Trial notebook: a nanobody against a DUF4032 domain-containing protein

Target, DUF4032 domain-containing protein from Spirochaetia: MQNNDLHKKESIEFLIKNTDMFLDADYEKLASQIEGHRYFLGKNLQMPITWDEAVYSWMSNLYEPISQVMETWTTQMSFPGKRKADLFFEVCDHLYYLSVAKQSEVNAYDAVLDYNAQYGKTLGRILAKLMSFNHAA
Starting nanobody, numbered sequentially along the chain: QVQLQESGGGLVQAGGSLRLSCAASGSTPRIFSMGWYRQAPGKLRELVAAITPFGGTKYADSVKGRFTISRDNAKNTVYLQMNSLKAEDTAVYYCNADYVGSYLARSYWGQGTQVTVSS

The predicted pose of the binder on its target:
Amino acid sequence: MQNNDLHKKESIEFLIKNTDMFLDADYEKLASQIEGHRYFLGKNLQMPITWDEAVYSWMSNLYEPISQVMETWTTQMSFPGKRKADLFFEVCDHLYYLSVAKQSEVNAYDAVLDYNAQYGKTLGRILAKLMSFNHAA
Amino acid sequence: QVQLQESGGGLVQAGGSLRLSCAASGSTPRIFSMGWYRQAPGKLRELVAAITPFGGTKYADSVKGRFTISRDNAKNTVYLQMNSLKAEDTAVYYCNADYVGSYLARSYWGQGTQVTVSS
């Protein structure tokens, strides 16, 4: 393992240990997402981008804003029982999809709202339909 | 919005030195790379040097070894030390800053500062 690969491994393990988001099982997906962000930076800026610079940008533009919105009560009610990491990666993918579709930057709050509207569960509406059937007799 | 203010341009003799400065104001903390481009009369604007937040650099071949880019991240300020200046370095020098979001990059430019190298 080259020194750069060891440094990447240590930084990913630090993220797993020091966030309330990722587990050891998420290692490969987390590494792939940060490396994808590094590729995006290098291509758009036409500069060599270090791993640490990619982590810095990924934390600022993806992890921090998305994790903040995921802490909201409405998001938690929309996805009961879903693993935090799974939801995070799904929102990242959705944010990418929206950004491409709109050809503009989409903030994390709007992306999560859109994801909730398309894929979130509303237990209250389900319960209301069941209660309506019970009273129709 | 980001506003870029250049300083340090002027007239200098061939073989001399200048130091350009560019401060970003009104910026978000998400300015990623900063750099310098130049444009001589009748030519296209070209990259001179660029620098990333942790010190990664890129230089035009024509200035390697003579010019040094550096930055102060706390002040959102980039510097270009220009040594061993030649007549061919005469141009308007533009400061550039790149904002990077999740999946979008956006460039900001200064007004430019004239550098003139006399024989």

The complexes and the binding outcomes below were all computed from predicted interfaces; none has been measured.

Trial 1. Ser102Gly + Leu104Phe, both in CDR3, was predicted to improve binding, and the pair became the running best. In the starting design, Ser102 lay against target Leu62, and Leu104 against target Glu105. Gly102 made only slight contact with target His37 and Phe40, while Phe104 covered target Ser104 as well as Glu105. Elsewhere, binder Val100 lost its contact with target Phe40, and Tyr103 lost a side-chain hydrogen bond to the backbone of target Cys92. The broader aromatic ring at 104 may have outweighed these losses, but the two mutations were not separated.

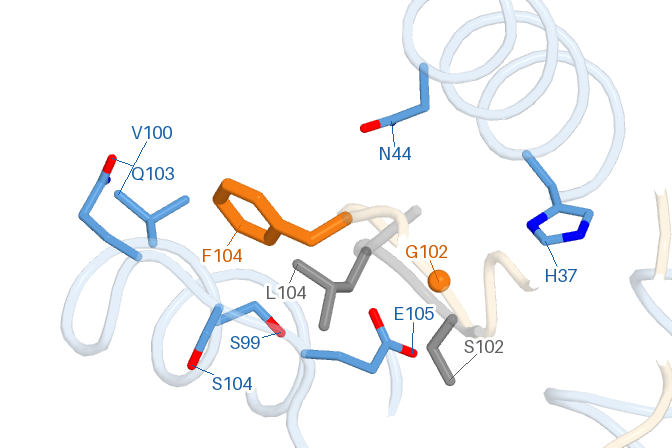
Close-up of Ser102Gly and Leu104Phe, old side chains gray, new ones orange and target residues blue, among them His37, Ser104 and Glu105. Only one of the repeated predictions is pictured each time, with dashes for its possible hydrogen bonds; only those that persist from model to model count as bonds in the text.

Trial 2. Pro53Asn + Phe54Ala, neighbors in CDR2, scored below the running best and was dropped. Pro53 had made slight contact with target Glu53 and Tyr56; Asn53 settled more firmly against Tyr56. Phe54 had covered target Asp52, Glu53 and Tyr56 and made a backbone hydrogen bond to Glu53, whereas Ala54 kept only packing against Glu53. Binder Ala50 and Thr52 also lost contact with target Met47, and Lys58 lost its hydrogen bond to the backbone of target Gln46. A likely reason is that alanine is too small to replace the phenylalanine's coverage.

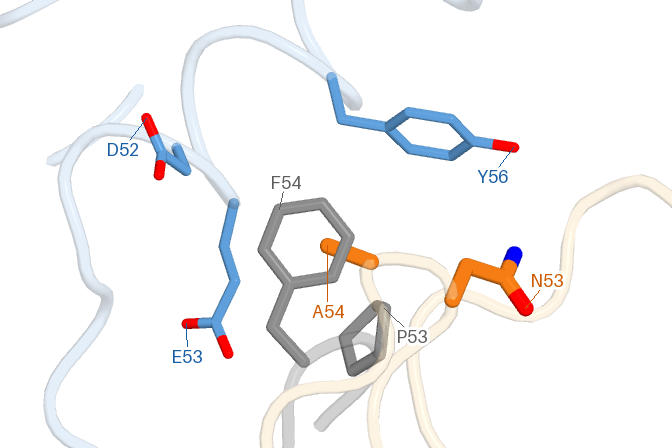
Close-up of Phe54Ala and Pro53Asn, with target Asp52, Glu53 and Tyr56.

Trial 3. Phe32Ala + Tyr103Lys + Arg106His was strongly disfavored by the calculation, so the running best stood. In that design, Phe32 of CDR1 reached target Leu41, Leu45, Ile49, Glu53 and Ser57, and Tyr103 of CDR3 lay on target Leu95 and Tyr96. Arg106, also in CDR3, had no steady partner on the target. The triple variant gave no dependable modelled complex, so its new contacts cannot be read. Losing two aromatic side chains from largely nonpolar surroundings may have been costly, though the share of each mutation is unknown.

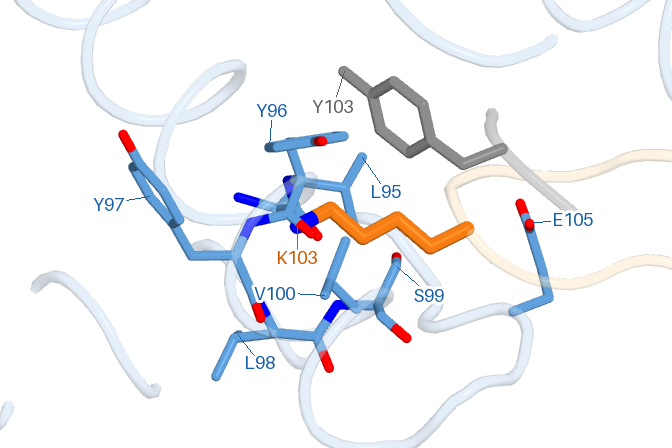
Close-up of Tyr103Lys, the variant laid onto the earlier design's pose, with target Leu95, Tyr96 and Glu105.

Trial 4. Ile51Gly + Gly102Leu, one mutation in CDR2 and one in CDR3, scored far below the running best and was not kept. Neither original residue did much at the interface: Ile51 grazed target Met47, and Gly102 grazed target His37 and Phe40. Here too the model offered no trustworthy placement of the variant. The earlier contacts therefore do not explain so large a drop, and nothing shows which mutation caused it.

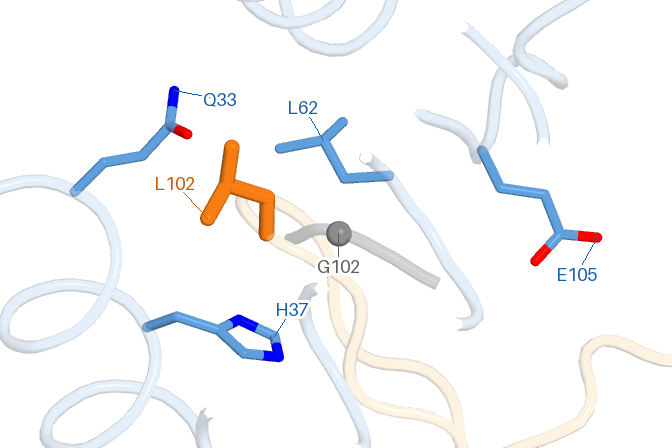
Close-up of Gly102Leu, with target Gln33, His37, Leu62 and Glu105.

Trial 5. With Gly56Thr + Asp98Lys + Gly101Arg, the modelled interaction got stronger, and all three mutations were carried forward. Gly56, in CDR2, had brushed target Met47 and Glu53; Thr56 formed a hydrogen bond to Glu53. In CDR3, Lys98 rested on target Leu45 just as Asp98 had. Gly101 had made only light contact with target His37, Asn61 and Glu105, while Arg101 packed against Glu105 and formed a salt bridge with it. The backbone of Gly102 gained a hydrogen bond to target Asn61, and Phe32 lost contact with target Leu41. Pairing a positive arginine with a negative glutamate is a plausible source of the gain, but the three mutations came together.

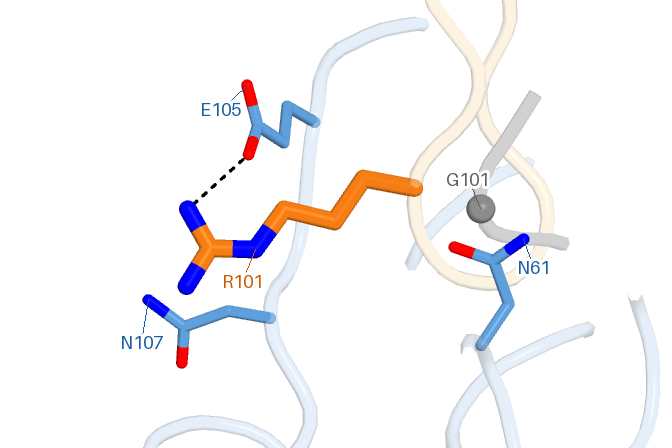
Close-up of Gly101Arg, with target Asn61, Glu105 and Asn107.

Trial 6. Ser33Tyr + Ala50Trp was predicted to impair binding, and the running best was unchanged. Ser33, in CDR1, had only skimmed target Leu45 and Met47. Tyr33 reached Met47, Ile49 and Glu53, with a hydrogen bond to Glu53. Trp50, in CDR2, lay against Met47, as the much smaller Ala50 had. Around them, Phe32 exchanged target Leu45 for Tyr56, Thr52 lost its hydrogen bond to Glu53, and the Gly102 backbone lost its bond to Asn61. Two bulky side chains may have disturbed contacts that were already in place.

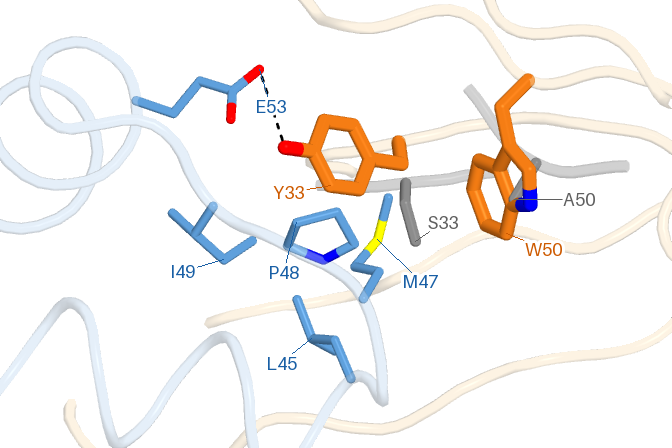
Close-up of Ser33Tyr and Ala50Trp, with target Leu45, Met47, Ile49 and Glu53.

Trial 7. Ser33Asn + Lys98Tyr + Arg101Ser scored below the running best, and none of the three was retained. Asn33 gained firmer contact with target Leu45, and Tyr98 stayed on Leu45 where Lys98 had been. Ser101 still touched target Glu105 and formed a hydrogen bond to it, but the salt bridge of Arg101 was gone. Binder Arg30 gained a hydrogen bond to target Asn61, while the Gly102 backbone lost its own bond to that residue. The missing charge pair may account for part of the decline, although the other two mutations could also have contributed.

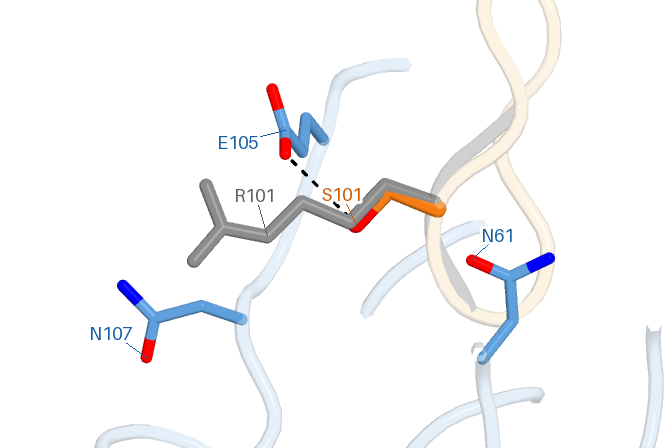
Close-up of Arg101Ser, with target Asn61, Glu105 and Asn107.

Trial 8. Tyr103Val, a single mutation in CDR3, was predicted to impair binding severely and was rejected. In the running best, Tyr103 touched target His37, Phe40, Leu62, Leu95 and Tyr96. Val103 kept only Leu95. Arg30 picked up a hydrogen bond to the backbone of target Ser60, which evidently did not compensate in the calculation. Valine is nonpolar but small and lacks a ring, so it probably left much of this patch uncovered.

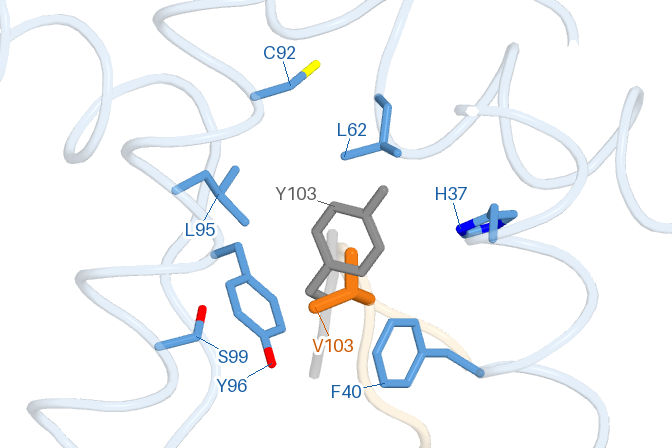
Close-up of Tyr103Val, with target His37, Phe40, Leu62, Leu95 and Tyr96.

Trial 9. Phe54Gly + Thr56Ser + Phe104Leu fell far below the running best and was set aside. Phe54 had covered target Asp52, Glu53 and Tyr56; Gly54 was left with a backbone hydrogen bond to Glu53. Ser56 lost the hydrogen bond that Thr56 made to Glu53, and Leu104 kept target Glu105 but not Ser104. Phe32 regained target Leu41 and Arg106 formed a salt bridge with Glu105, yet Tyr99 lost its packing on Glu105 and the Gly102 backbone its bond to Asn61. The loss of two aromatic side chains may explain much of the drop, but the trial cannot divide it among the mutations.

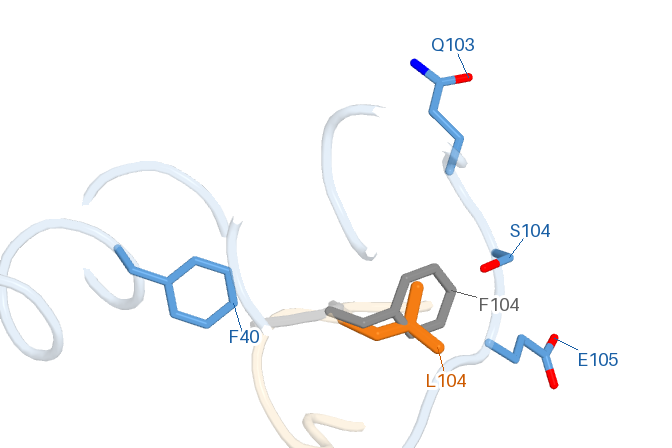
Close-up of Phe104Leu, with target Phe40, Ser104 and Glu105.

Trial 10. Tyr103Met, again a lone mutation, was heavily disfavored by the calculation, leaving the running best as it was. Met103 held on to target Phe40 and Tyr96 but lost His37, Leu62 and Leu95. Methionine is long and nonpolar, so greasiness alone does not seem to be enough here; the tyrosine's broad ring probably matters.

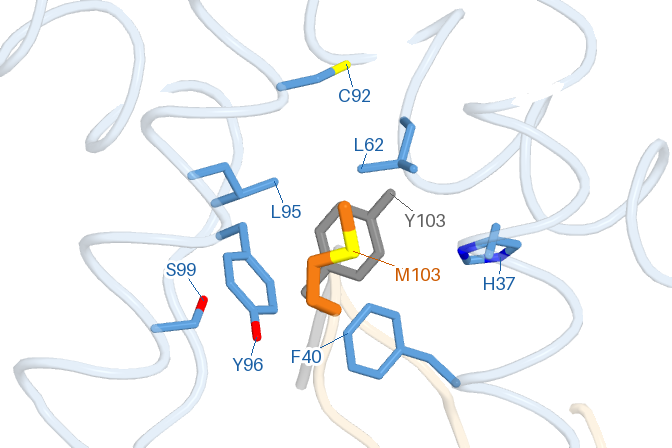
Close-up of Tyr103Met, with target His37, Phe40, Leu62, Leu95 and Tyr96.

Trial 11. Thr56Ile + Phe104Lys made the modelled interaction much weaker, and neither mutation was adopted. Ile56 gave up the hydrogen bond to target Glu53 and lay against Pro48 and Thr50. Lys104 left target Ser104 and Glu105 for Ser99, with a side-chain hydrogen bond to that residue's backbone. Arg106 gained a salt bridge with Glu105, but Tyr99 lost both its hydrogen bond and its packing there, and Tyr103 lost target Phe40. Lysine has no aromatic face to replace that of Phe104, which may have hurt, though the effect of Ile56 was not isolated.

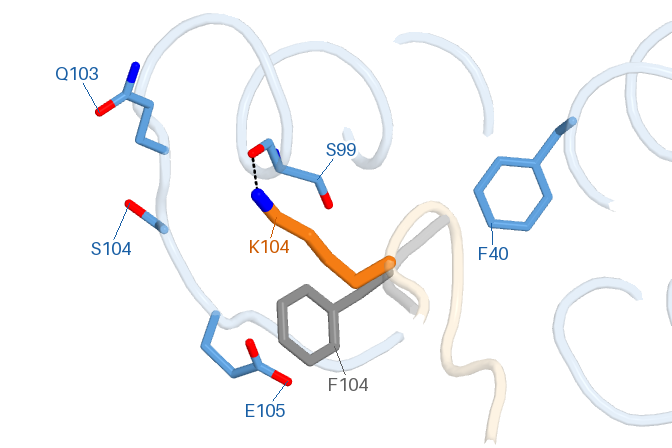
Close-up of Phe104Lys, with target Ser99, Ser104 and Glu105.

Trial 12. Val100Tyr, on its own in CDR3, scored far below the running best and was discarded. Val100 had rested on target Leu41 and Leu45. Tyr100 touched more residues, namely His37, Phe40, Leu41 and Asn44, and made a backbone hydrogen bond to Asn61. Meanwhile Tyr99 lost its hydrogen bond and packing at target Glu105, and the Gly102 backbone lost its bond to Asn61. The larger side chain probably forced its neighbors out of place, so extra contact at one position did not mean a better predicted interface.

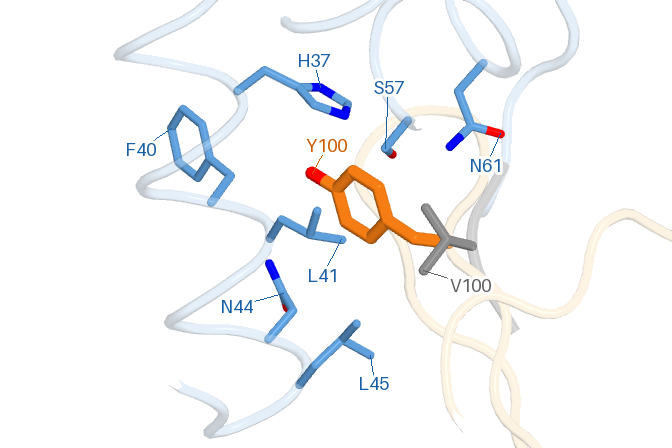
Close-up of Val100Tyr, with target His37, Phe40, Leu41, Asn44 and Asn61.

Trial 13. Phe32Thr + Tyr103Val + Phe104Asn was predicted to impair binding by a wide margin, and the running best remained in place. Phe32 had lain against target Leu45 and Glu53; Thr32 had no steady contact. Val103 kept target Leu95 and Tyr96 only. Asn104 still touched Glu105 and gained a side-chain hydrogen bond to the backbone of target Val106. Tyr99 lost its contacts with Glu105. Three aromatic side chains were removed at once, and the smaller replacements probably covered too little, as Val103 had when tried alone.

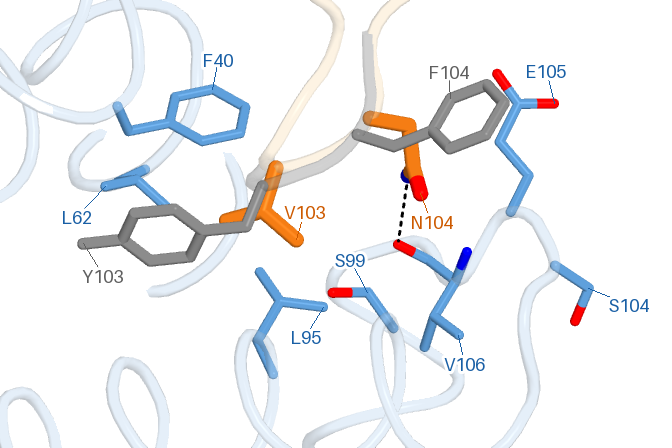
Close-up of Tyr103Val and Phe104Asn, with target Leu95, Ser104, Glu105 and Val106.

Trial 14. Ala105Val, a single CDR3 mutation, was favored by the calculation and joined the running best. Ala105 had made slight contact with target Phe40 and Asn44, and Val105 packed firmly against both. Thr56 also gained contact with target Pro48. Valine's larger nonpolar surface is a reasonable explanation beside Phe40.

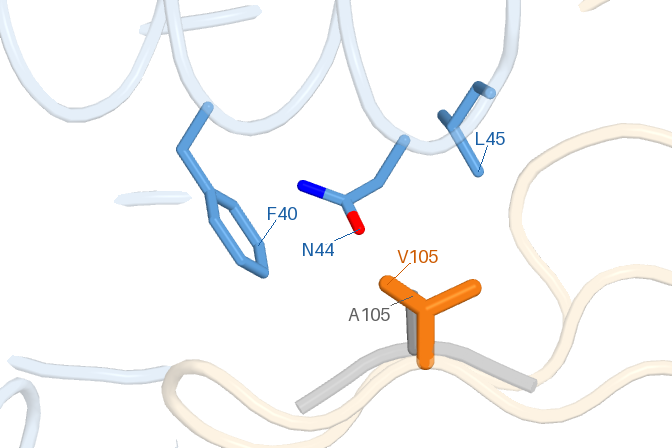
Close-up of Ala105Val, with target Phe40, Asn44 and Leu45.

Trial 15. Ile51Leu, in CDR2, scored below the running best and was not taken up. Both side chains made the same faint contact with target Met47. The differences lay in CDR3, where the Gly102 backbone lost its hydrogen bond to target Asn61 and Tyr103 lost Leu95. Why so modest a change at 51 should matter is not clear from the contacts.

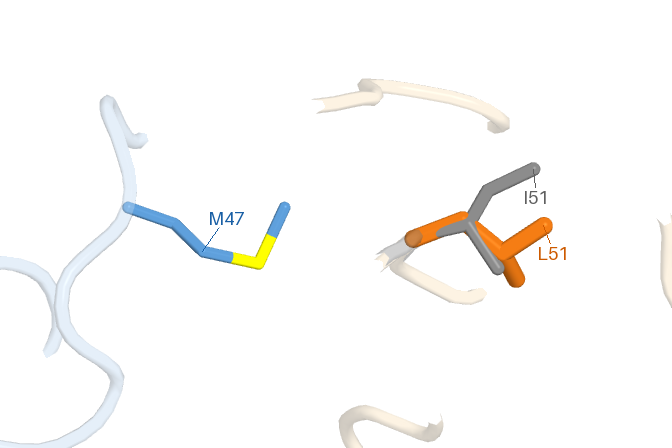
Close-up of Ile51Leu, with target Met47.

Trial 16. Val105Ser left the predicted binding about level with the running best, so Val105 stayed. Ser105 gave up the packing on target Phe40 and Asn44 but formed a hydrogen bond to Asn44. Val100 regained Leu45, while Lys58 lost target Pro48 and Tyr103 lost Leu95. The new polar contact may roughly offset the lost nonpolar one.

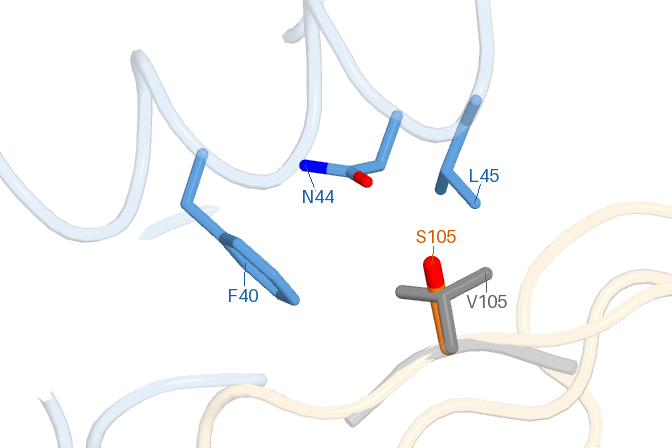
Close-up of Val105Ser, with target Phe40, Asn44 and Leu45.

The overall best was therefore the design from trial 14, carrying Ser102Gly + Leu104Phe + Gly56Thr + Asp98Lys + Gly101Arg + Ala105Val. It is predicted to bind far better than the starting nanobody.

Final nanobody: QVQLQESGGGLVQAGGSLRLSCAASGSTPRIFSMGWYRQAPGKLRELVAAITPFGTTKYADSVKGRFTISRDNAKNTVYLQMNSLKAEDTAVYYCNAKYVRGYFVRSYWGQGTQVTVSS

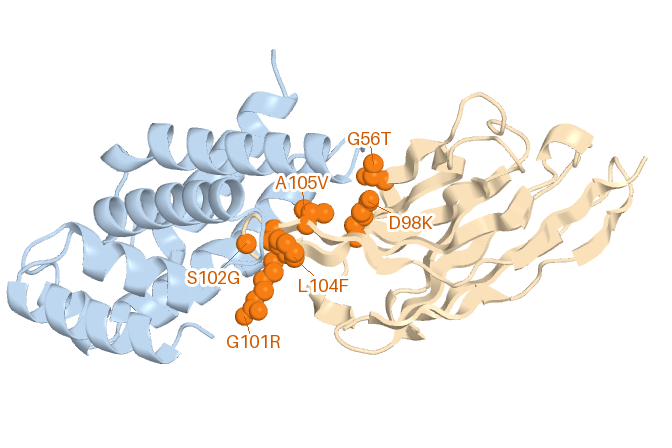
The whole final complex, target pale blue and binder pale orange, with the side chains that differ from the start shown as orange spheres.

What this target wants from a binder

The predictions favor a broad aromatic side chain at binder position 103, set against target His37, Phe40, Leu62, Leu95 and Tyr96. This is the best-supported lesson, since valine and methionine each failed there alone. Phenylalanine looks suitable at 32, 54 and 104, but its replacements were always tested alongside other mutations, so the evidence is weaker.

Near target Glu105, arginine at 101 offers a fitting opposite charge, and Tyr99 adds a hydrogen bond. Threonine at 56 and at 52 can hydrogen-bond to target Glu53. Lys58 reaches the backbone of Gln46, and Lys98 rests on Leu45. Positions 52, 58 and 99 were never varied, and the gains at 56, 98 and 101 arrived together, so these preferences remain tentative.

Compact residues suit the tighter places. Valine is favored over tyrosine at 100, and isoleucine over leucine at 51. At 105, valine improved on alanine, with serine about equal. Glycine at 102 can offer its backbone to target Asn61, though its benefit was never isolated.

The predictions advise against shrinking Tyr103 or enlarging Val100. They also give reason for caution about bulk at 33 and 50, and about giving up the aromatic residues at 32, 54 and 104. New contacts are worth having only when the neighboring ones survive.